The target was a VCBS repeat-containing protein from Bdelloidea.

Target sequence: MGIFLSYGNGSFALQKTYATGSSPRSIASGDFNNDTILDIVVANSGSDSVSVLFGYSNGSFSNQTTFTTGFESEPYTVAVGHFNKDIFLDIVVVDYGLSNVYVFLGYGNGTFVGESAFTLGFGSSPISLAVADLNNDKQLDFAVVNEGTDNLKILLETC

Starting minibinder sequence: QLWEKVKDVADSTDNPDVKKLIKAFLKLTDKYNNSTTTDAEILDAAKETAKELKKIAKEFRKDGSLDPKIADVLDDINLETYFIENAVLNA

Folding the sequences together gives this model.
Amino acid sequence: MGIFLSYGNGSFALQKTYATGSSPRSIASGDFNNDTILDIVVANSGSDSVSVLFGYSNGSFSNQTTFTTGFESEPYTVAVGHFNKDIFLDIVVVDYGLSNVYVFLGYGNGTFVGESAFTLGFGSSPISLAVADLNNDKQLDFAVVNEGTDNLKILLETC
Amino acid sequence: QLWEKVKDVADSTDNPDVKKLIKAFLKLTDKYNNSTTTDAEILDAAKETAKELKKIAKEFRKDGSLDPKIADVLDDINLETYFIENAVLNA
Repeated sequence: MGIFLSYGNGSFALQKTYATGSSPRSIASGDFNNDTILDIVVANSGSDSVSVLFGYSNGSFSNQTTFTTGFESEPYTVAVGHFNKDIFLDIVVVDYGLSNVYVFLGYGNGTFVGESAFTLGFGSSPISLAVADLNNDKQLDFAVVNEGTDNLKILLETC
Repeated sequence: QLWEKVKDVADSTDNPDVKKLIKAFLKLTDKYNNSTTTDAEILDAAKETAKELKKIAKEFRKDGSLDPKIADVLDDINLETYFIENAVLNA
């Protein structure tokens, strides 16, 4: 992961690189430990994991903390959002290898539990997702692009 | 029940990769339900089941079709294998 800090005029300075897992494919940002400083999550498709790196006020980041997305998962995309009724930021992961979506619920202290999973249909091979309230019910939903089935799938949260 | 769906597919399929997956999955569930099985043995069985699932997923991407009954069972095996893996890792 490379970090580039803006001068505020459209130019950027190369600052530092940070280690991730193997074959990183996607990145998202959020405050996972409630210190008001943005952190980063990376999907590691080659090591079936995500990496979380905590930000510091000077623009530097911690060493990675990794957690598994399951054997053979090949995670291609991560996104962030609030997917339960607490104030803690959560992570959603798209599993290219086995065509699942995993939701990791945040505890607000930089740790997560992967207790929710659902299938996109075997062979879908999803590569990208968007998170938004797609039906105006104030719940976050998913739009997923499936490379294996050449389609778009909409997953609406039901309470 | 998942067990009955798995048995029906095992008895009716000619696909050797699906048969191998079902054998790996039944071994995983037997190990998980046995109180003397170590966490490492359960995780090894879960990894082997996941490898067989991924092999079939790759063949689906090449050939473009599975029997819907088989695909439904594979979805269930996929999620149950992840559930078992996650339960052991977070215990």

All structures and changes in binding described here came from computation, not measurement.

The first design combined the binder swaps Lys47Met and Glu85Leu, and predicted affinity fell sharply. In the starting parent, Lys47 on helix 3 and Glu85 on helix 4 both lay against the target's Phe71, and Glu85 also touched target Gly70 and hydrogen-bonded to the Phe71 backbone. Leucine's side chain cannot make that bond, but the variant had no reliable pose and neither swap could be singled out.

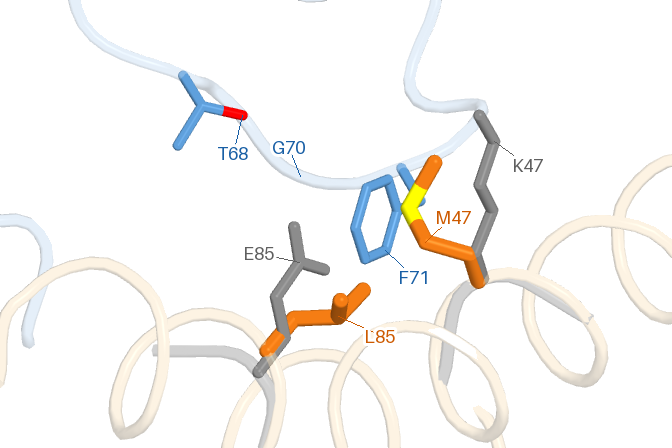
Glu85Leu and Lys47Met laid onto the parent's pose near target Thr68, Gly70 and Phe71, with old side chains gray, new ones orange and target residues blue. These views use one predicted model apiece and draw its polar contacts as dashes; the discussion ignores those that don't recur across predictions.

Leu74Trp, on helix 4, was predicted to boost binding. Leucine had contacted only the target's Phe122, whereas tryptophan also reached target Leu98. Binder Phe60 and Ala71 moved against Phe122 as Leu53 and Ala57 drew away. The broad indole ring probably covered these hydrophobic loop residues more fully. This design became the parent.

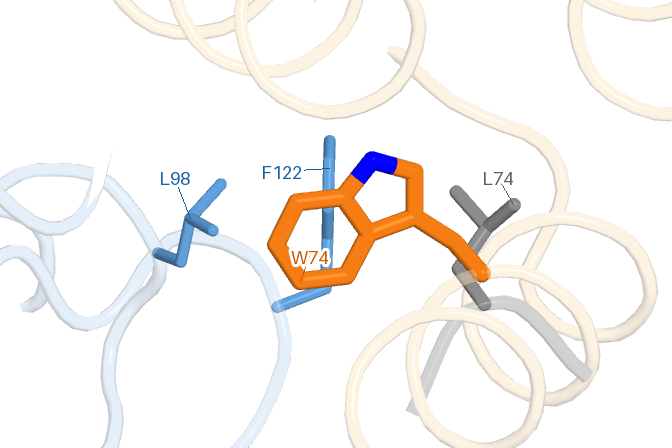
Leu74Trp with target Leu98 and Phe122.

With Ala57Ile and Tyr82Phe, predicted affinity dropped steeply. Ala57 on helix 3 had grazed the target's Gly97 and Phe122, while Tyr82 on helix 4 had rested on target Tyr102 and Ala117. No dependable complex emerged, so crowding by isoleucine could not be distinguished from loss of the tyrosine hydroxyl.

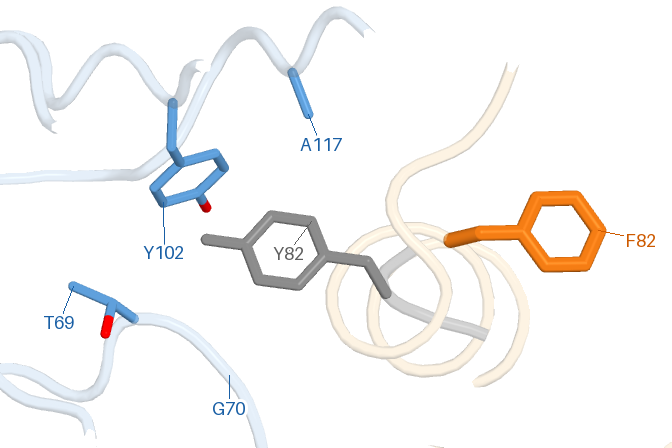
Tyr82Phe laid onto the parent's pose near target Thr69, Gly70, Tyr102 and Ala117.

Arg61Phe, on helix 3, left predicted affinity about the same. Arginine had touched the target's Tyr96 and hydrogen-bonded to its Ser125. Phenylalanine instead lay against target Ser125, Glu147 and Gly148, and binder Lys62 gained a salt bridge to target Asp150. Gains and losses may have balanced, and the parent was retained.

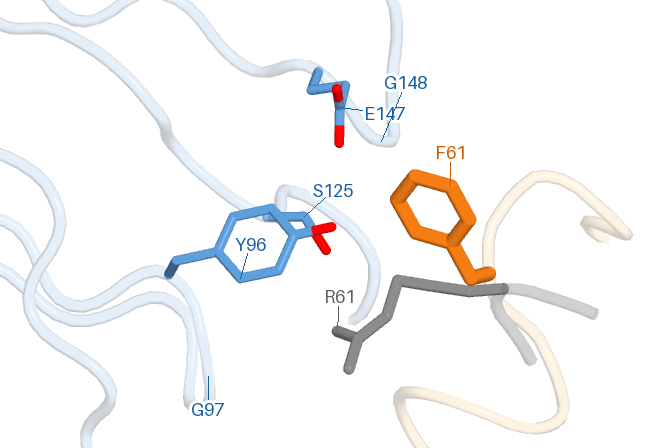
Arg61Phe with target Tyr96, Gly97, Ser125, Glu147 and Gly148.

Lys47Val alone was predicted to diminish binding greatly, and it yielded no credible pose. Lysine's long side chain had lain against the target's Phe71. Short, branched valine may lack the reach, and it also removes a positive charge near an acidic target loop. The earlier failure involving uncharged methionine was compatible with a role for that charge.

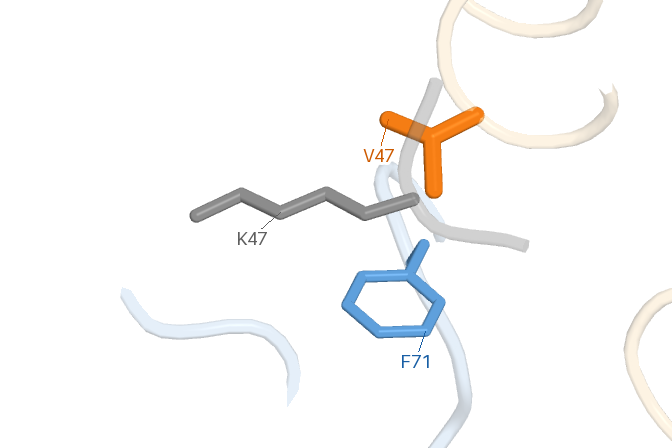
Lys47Val with target Phe71.

Pairing Phe60Trp on helix 3 with Asp75Tyr on helix 4 caused a large fall in predicted affinity. Trp60 kept the contact with the target's Phe122 but lost that with its Gly123. Tyr75 retained aspartate's contacts, including a hydrogen bond to the Phe122 backbone, and added target Thr119. Elsewhere, binder Arg61 left target Tyr96 and binder Leu79 left Thr119. These modest shifts did not explain so large a loss.

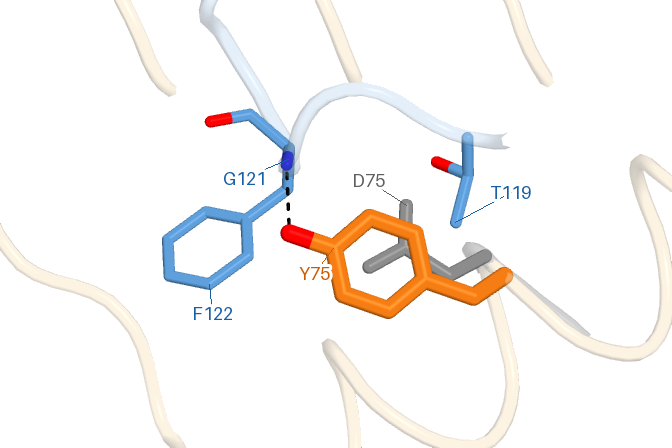
Asp75Tyr with target Thr119, Gly121 and Phe122.

After Ala50His, on helix 3, predicted affinity fell. Alanine had sat against the target's Phe71 and Glu72. Histidine contacted target Gly70, Phe71 and Leu98 and hydrogen-bonded to the Phe71 backbone, and binder Arg61 and Tyr82 also gained hydrogen bonds. However, binder Leu43 and Ala46 lost their hold on Phe71. The larger side chain apparently disturbed the fit around that ring, at a cost the new bonds did not repay.

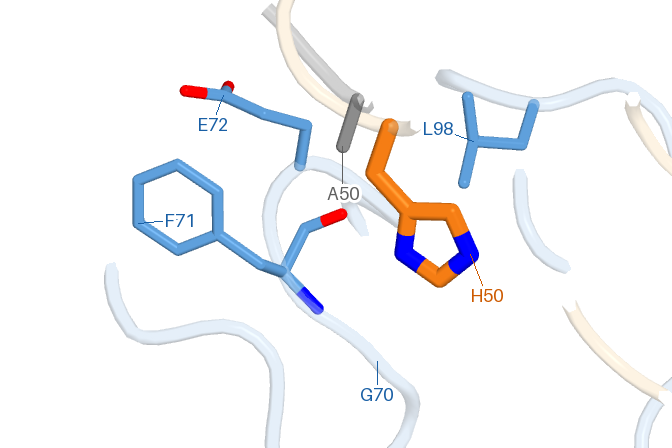
Ala50His with target Gly70, Phe71, Glu72 and Leu98.

Ala46Leu and Leu66Tyr together were predicted to diminish binding severely. Ala46 on helix 3 had touched the target's Phe71, and Leu66, in the loop between helices 3 and 4, had touched target Phe122. Either enlargement could have crowded its aromatic partner, but no trustworthy pose was available to show this.

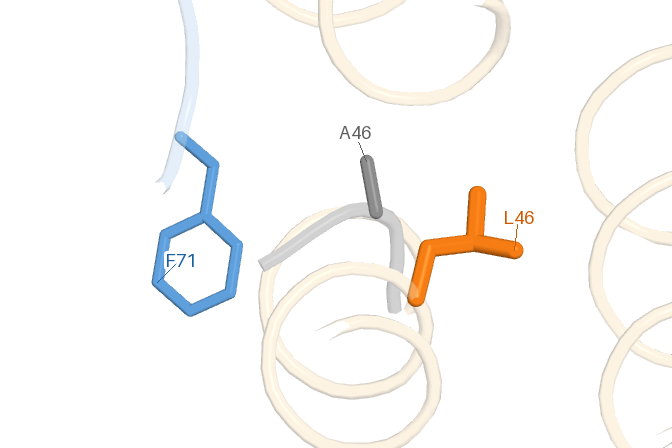
Ala46Leu with target Phe71.

A design carrying Lys47Arg, Ala50Phe, Ala57Ile and Asp75Trp showed a steep fall in predicted affinity and no well-defined binding mode. In the parent, positions 47 and 50 had met the target's Phe71, and positions 57 and 75 had bordered its Phe122. Every swap added bulk. Enlargements at 50, 57 and 75 had each appeared in earlier losses, which made overpacking plausible without identifying a culprit.

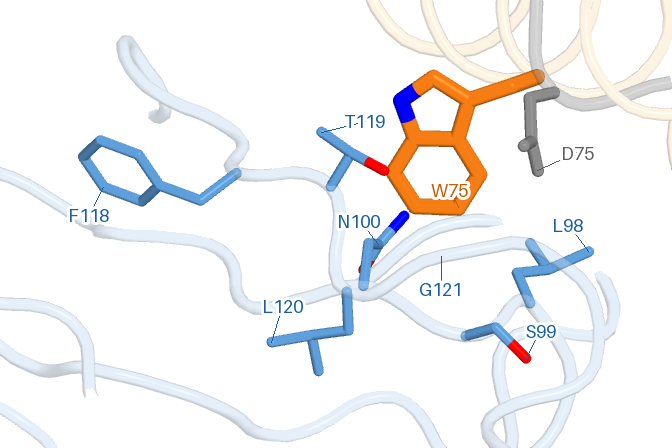
Asp75Trp with target Leu98, Ser99, Asn100 and Phe118 through Gly121.

When Leu43Glu was combined with Leu53Met, both on helix 3, predicted affinity fell a long way. Glu43 still touched the target's Phe71, and Met53 settled against target Leu98, which leucine had only brushed. The contacts alone did not account for the loss, although a carboxylate is probably a poorer partner than leucine for a phenyl ring.

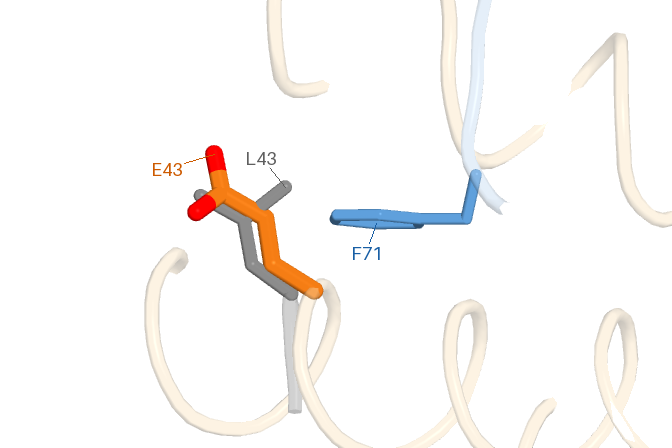
Leu43Glu with target Phe71.

Leu53Val made no appreciable difference to predicted affinity. Valine made firmer contact with the target's Leu98, while binder Asp75 shifted its packing from target Phe122 to Thr119. Closer contact with Leu98 from this position thus seemed to offer little, and the swap was not kept.

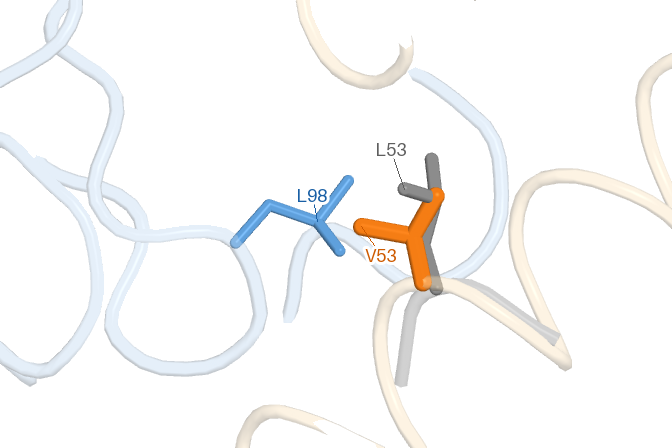
Leu53Val with target Leu98.

With Lys47Arg and Asn86Met, predicted affinity rose. Arginine preserved lysine's contact with the target's Phe71, along with the length and charge that valine had lacked. On helix 4, Asn86 had made no consistent contact in the parent, whereas methionine lightly touched target Thr68, Gly70 and Gly114. Either swap could have supplied the gain, and both passed into the new parent.

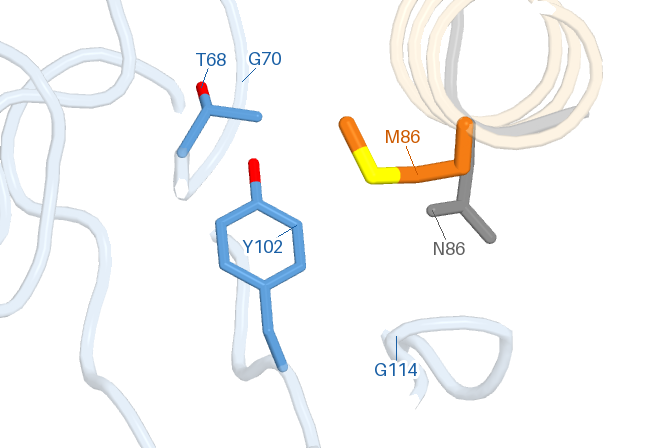
Asn86Met with target Thr68, Gly70, Tyr102 and Gly114.

The combination of Leu43Val, Ala46Asp, Ala57Phe and Leu79Phe was predicted to diminish binding drastically, leaving no convincing pose. Leu43 and Ala46 had flanked the target's Phe71, Ala57 had skimmed its Gly97 and Phe122, and Leu79 on helix 4 had lain along the target strand from Ala117 to Thr119. Poorer hydrophobic cover for Phe71 or crowding by either new ring could have contributed.

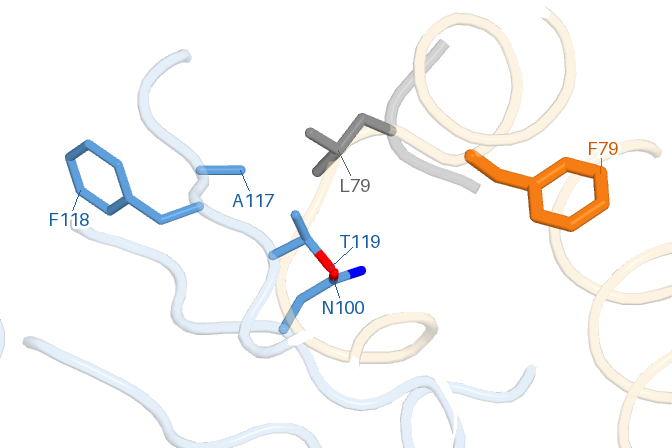
Leu79Phe laid onto the parent's pose near target Asn100, Ala117, Phe118 and Thr119.

Lys54Arg, Asp75Ala, Asn78Ser and Glu85Gln were together predicted to boost binding. On helix 3, Arg54 kept lysine's salt bridge to the target's Glu74, lost the one to its Glu72, and extended onto its Gly97 and Leu98. On helix 4, Ala75 exchanged contact with target Gly121 and a hydrogen bond to the Phe122 backbone for contact with Thr119. Ser78 held the hydrogen bond to target Asn100 but not that to the Leu98 backbone, and Gln85 preserved the bond to the target's Phe71 backbone. Removing negative charges facing an acidic target may have helped, though no swap was isolated. This design became the parent.

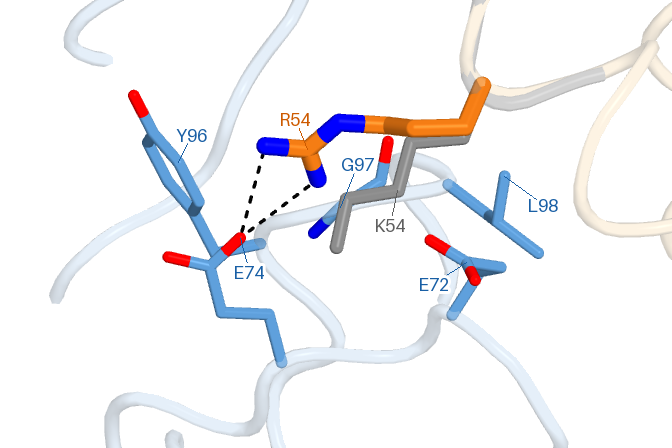
Lys54Arg with target Glu72, Glu74, Tyr96, Gly97 and Leu98.

Under Ala46Gln, Leu79Pro, Phe83Tyr and Leu89Ile, predicted affinity fell sharply and no reliable complex formed in the model. Ala46 had met the target's Phe71. On helix 4, Leu79 had covered target Asn100 and Ala117 through Thr119, Phe83 had rested on target Ser116 and Ala117, and Leu89 had grazed target Thr68. Proline could have disrupted that helix, but the swaps' effects were inseparable.

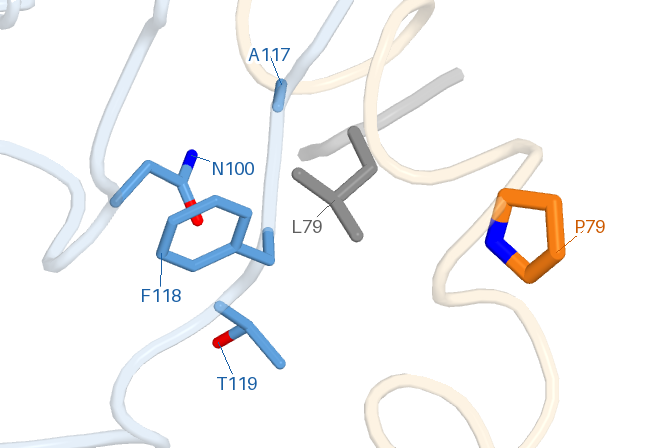
Leu79Pro laid onto the parent's pose near target Asn100, Ala117, Phe118 and Thr119.

The best design carried Lys47Arg, Lys54Arg, Leu74Trp, Asp75Ala, Asn78Ser, Glu85Gln and Asn86Met. Its predicted affinity was far above the start's, and its interface was modelled with confidence.

Final sequence: QLWEKVKDVADSTDNPDVKKLIKAFLKLTDKYNNSTTTDAEILDAARETAKELRKIAKEFRKDGSLDPKIADVWADISLETYFIQMAVLNA

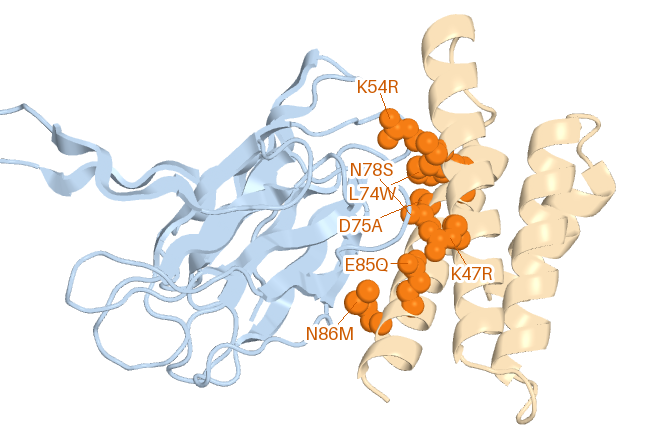
The final complex, with the target pale blue, the binder pale orange and side chains that differ from the start as orange spheres.

Overall, the predictions favored close packing around two target aromatics. Target Phe71 was best served by binder Leu43, small alanines at 46 and 50, a long cationic residue at 47, and a backbone hydrogen bond from Gln85. Target Phe122 was covered by hydrophobic binder residues Ile56, Phe60, Leu66, Ala71 and Trp74, with the tryptophan also reaching target Leu98. Binder Leu79, Tyr82 and Phe83 covered the target strands around Ala117, while Arg54 paired with target Glu74 and Ser78 with target Asn100. Binder positions 53 and 61 tolerated valine and phenylalanine, respectively.

The predictions argued against valine at binder position 47 and histidine at 50. Less certainly, because these swaps came only in combinations, they disfavored added bulk at 46, 57 or 75, acidic residues at 43 or 46, and proline within helix 4.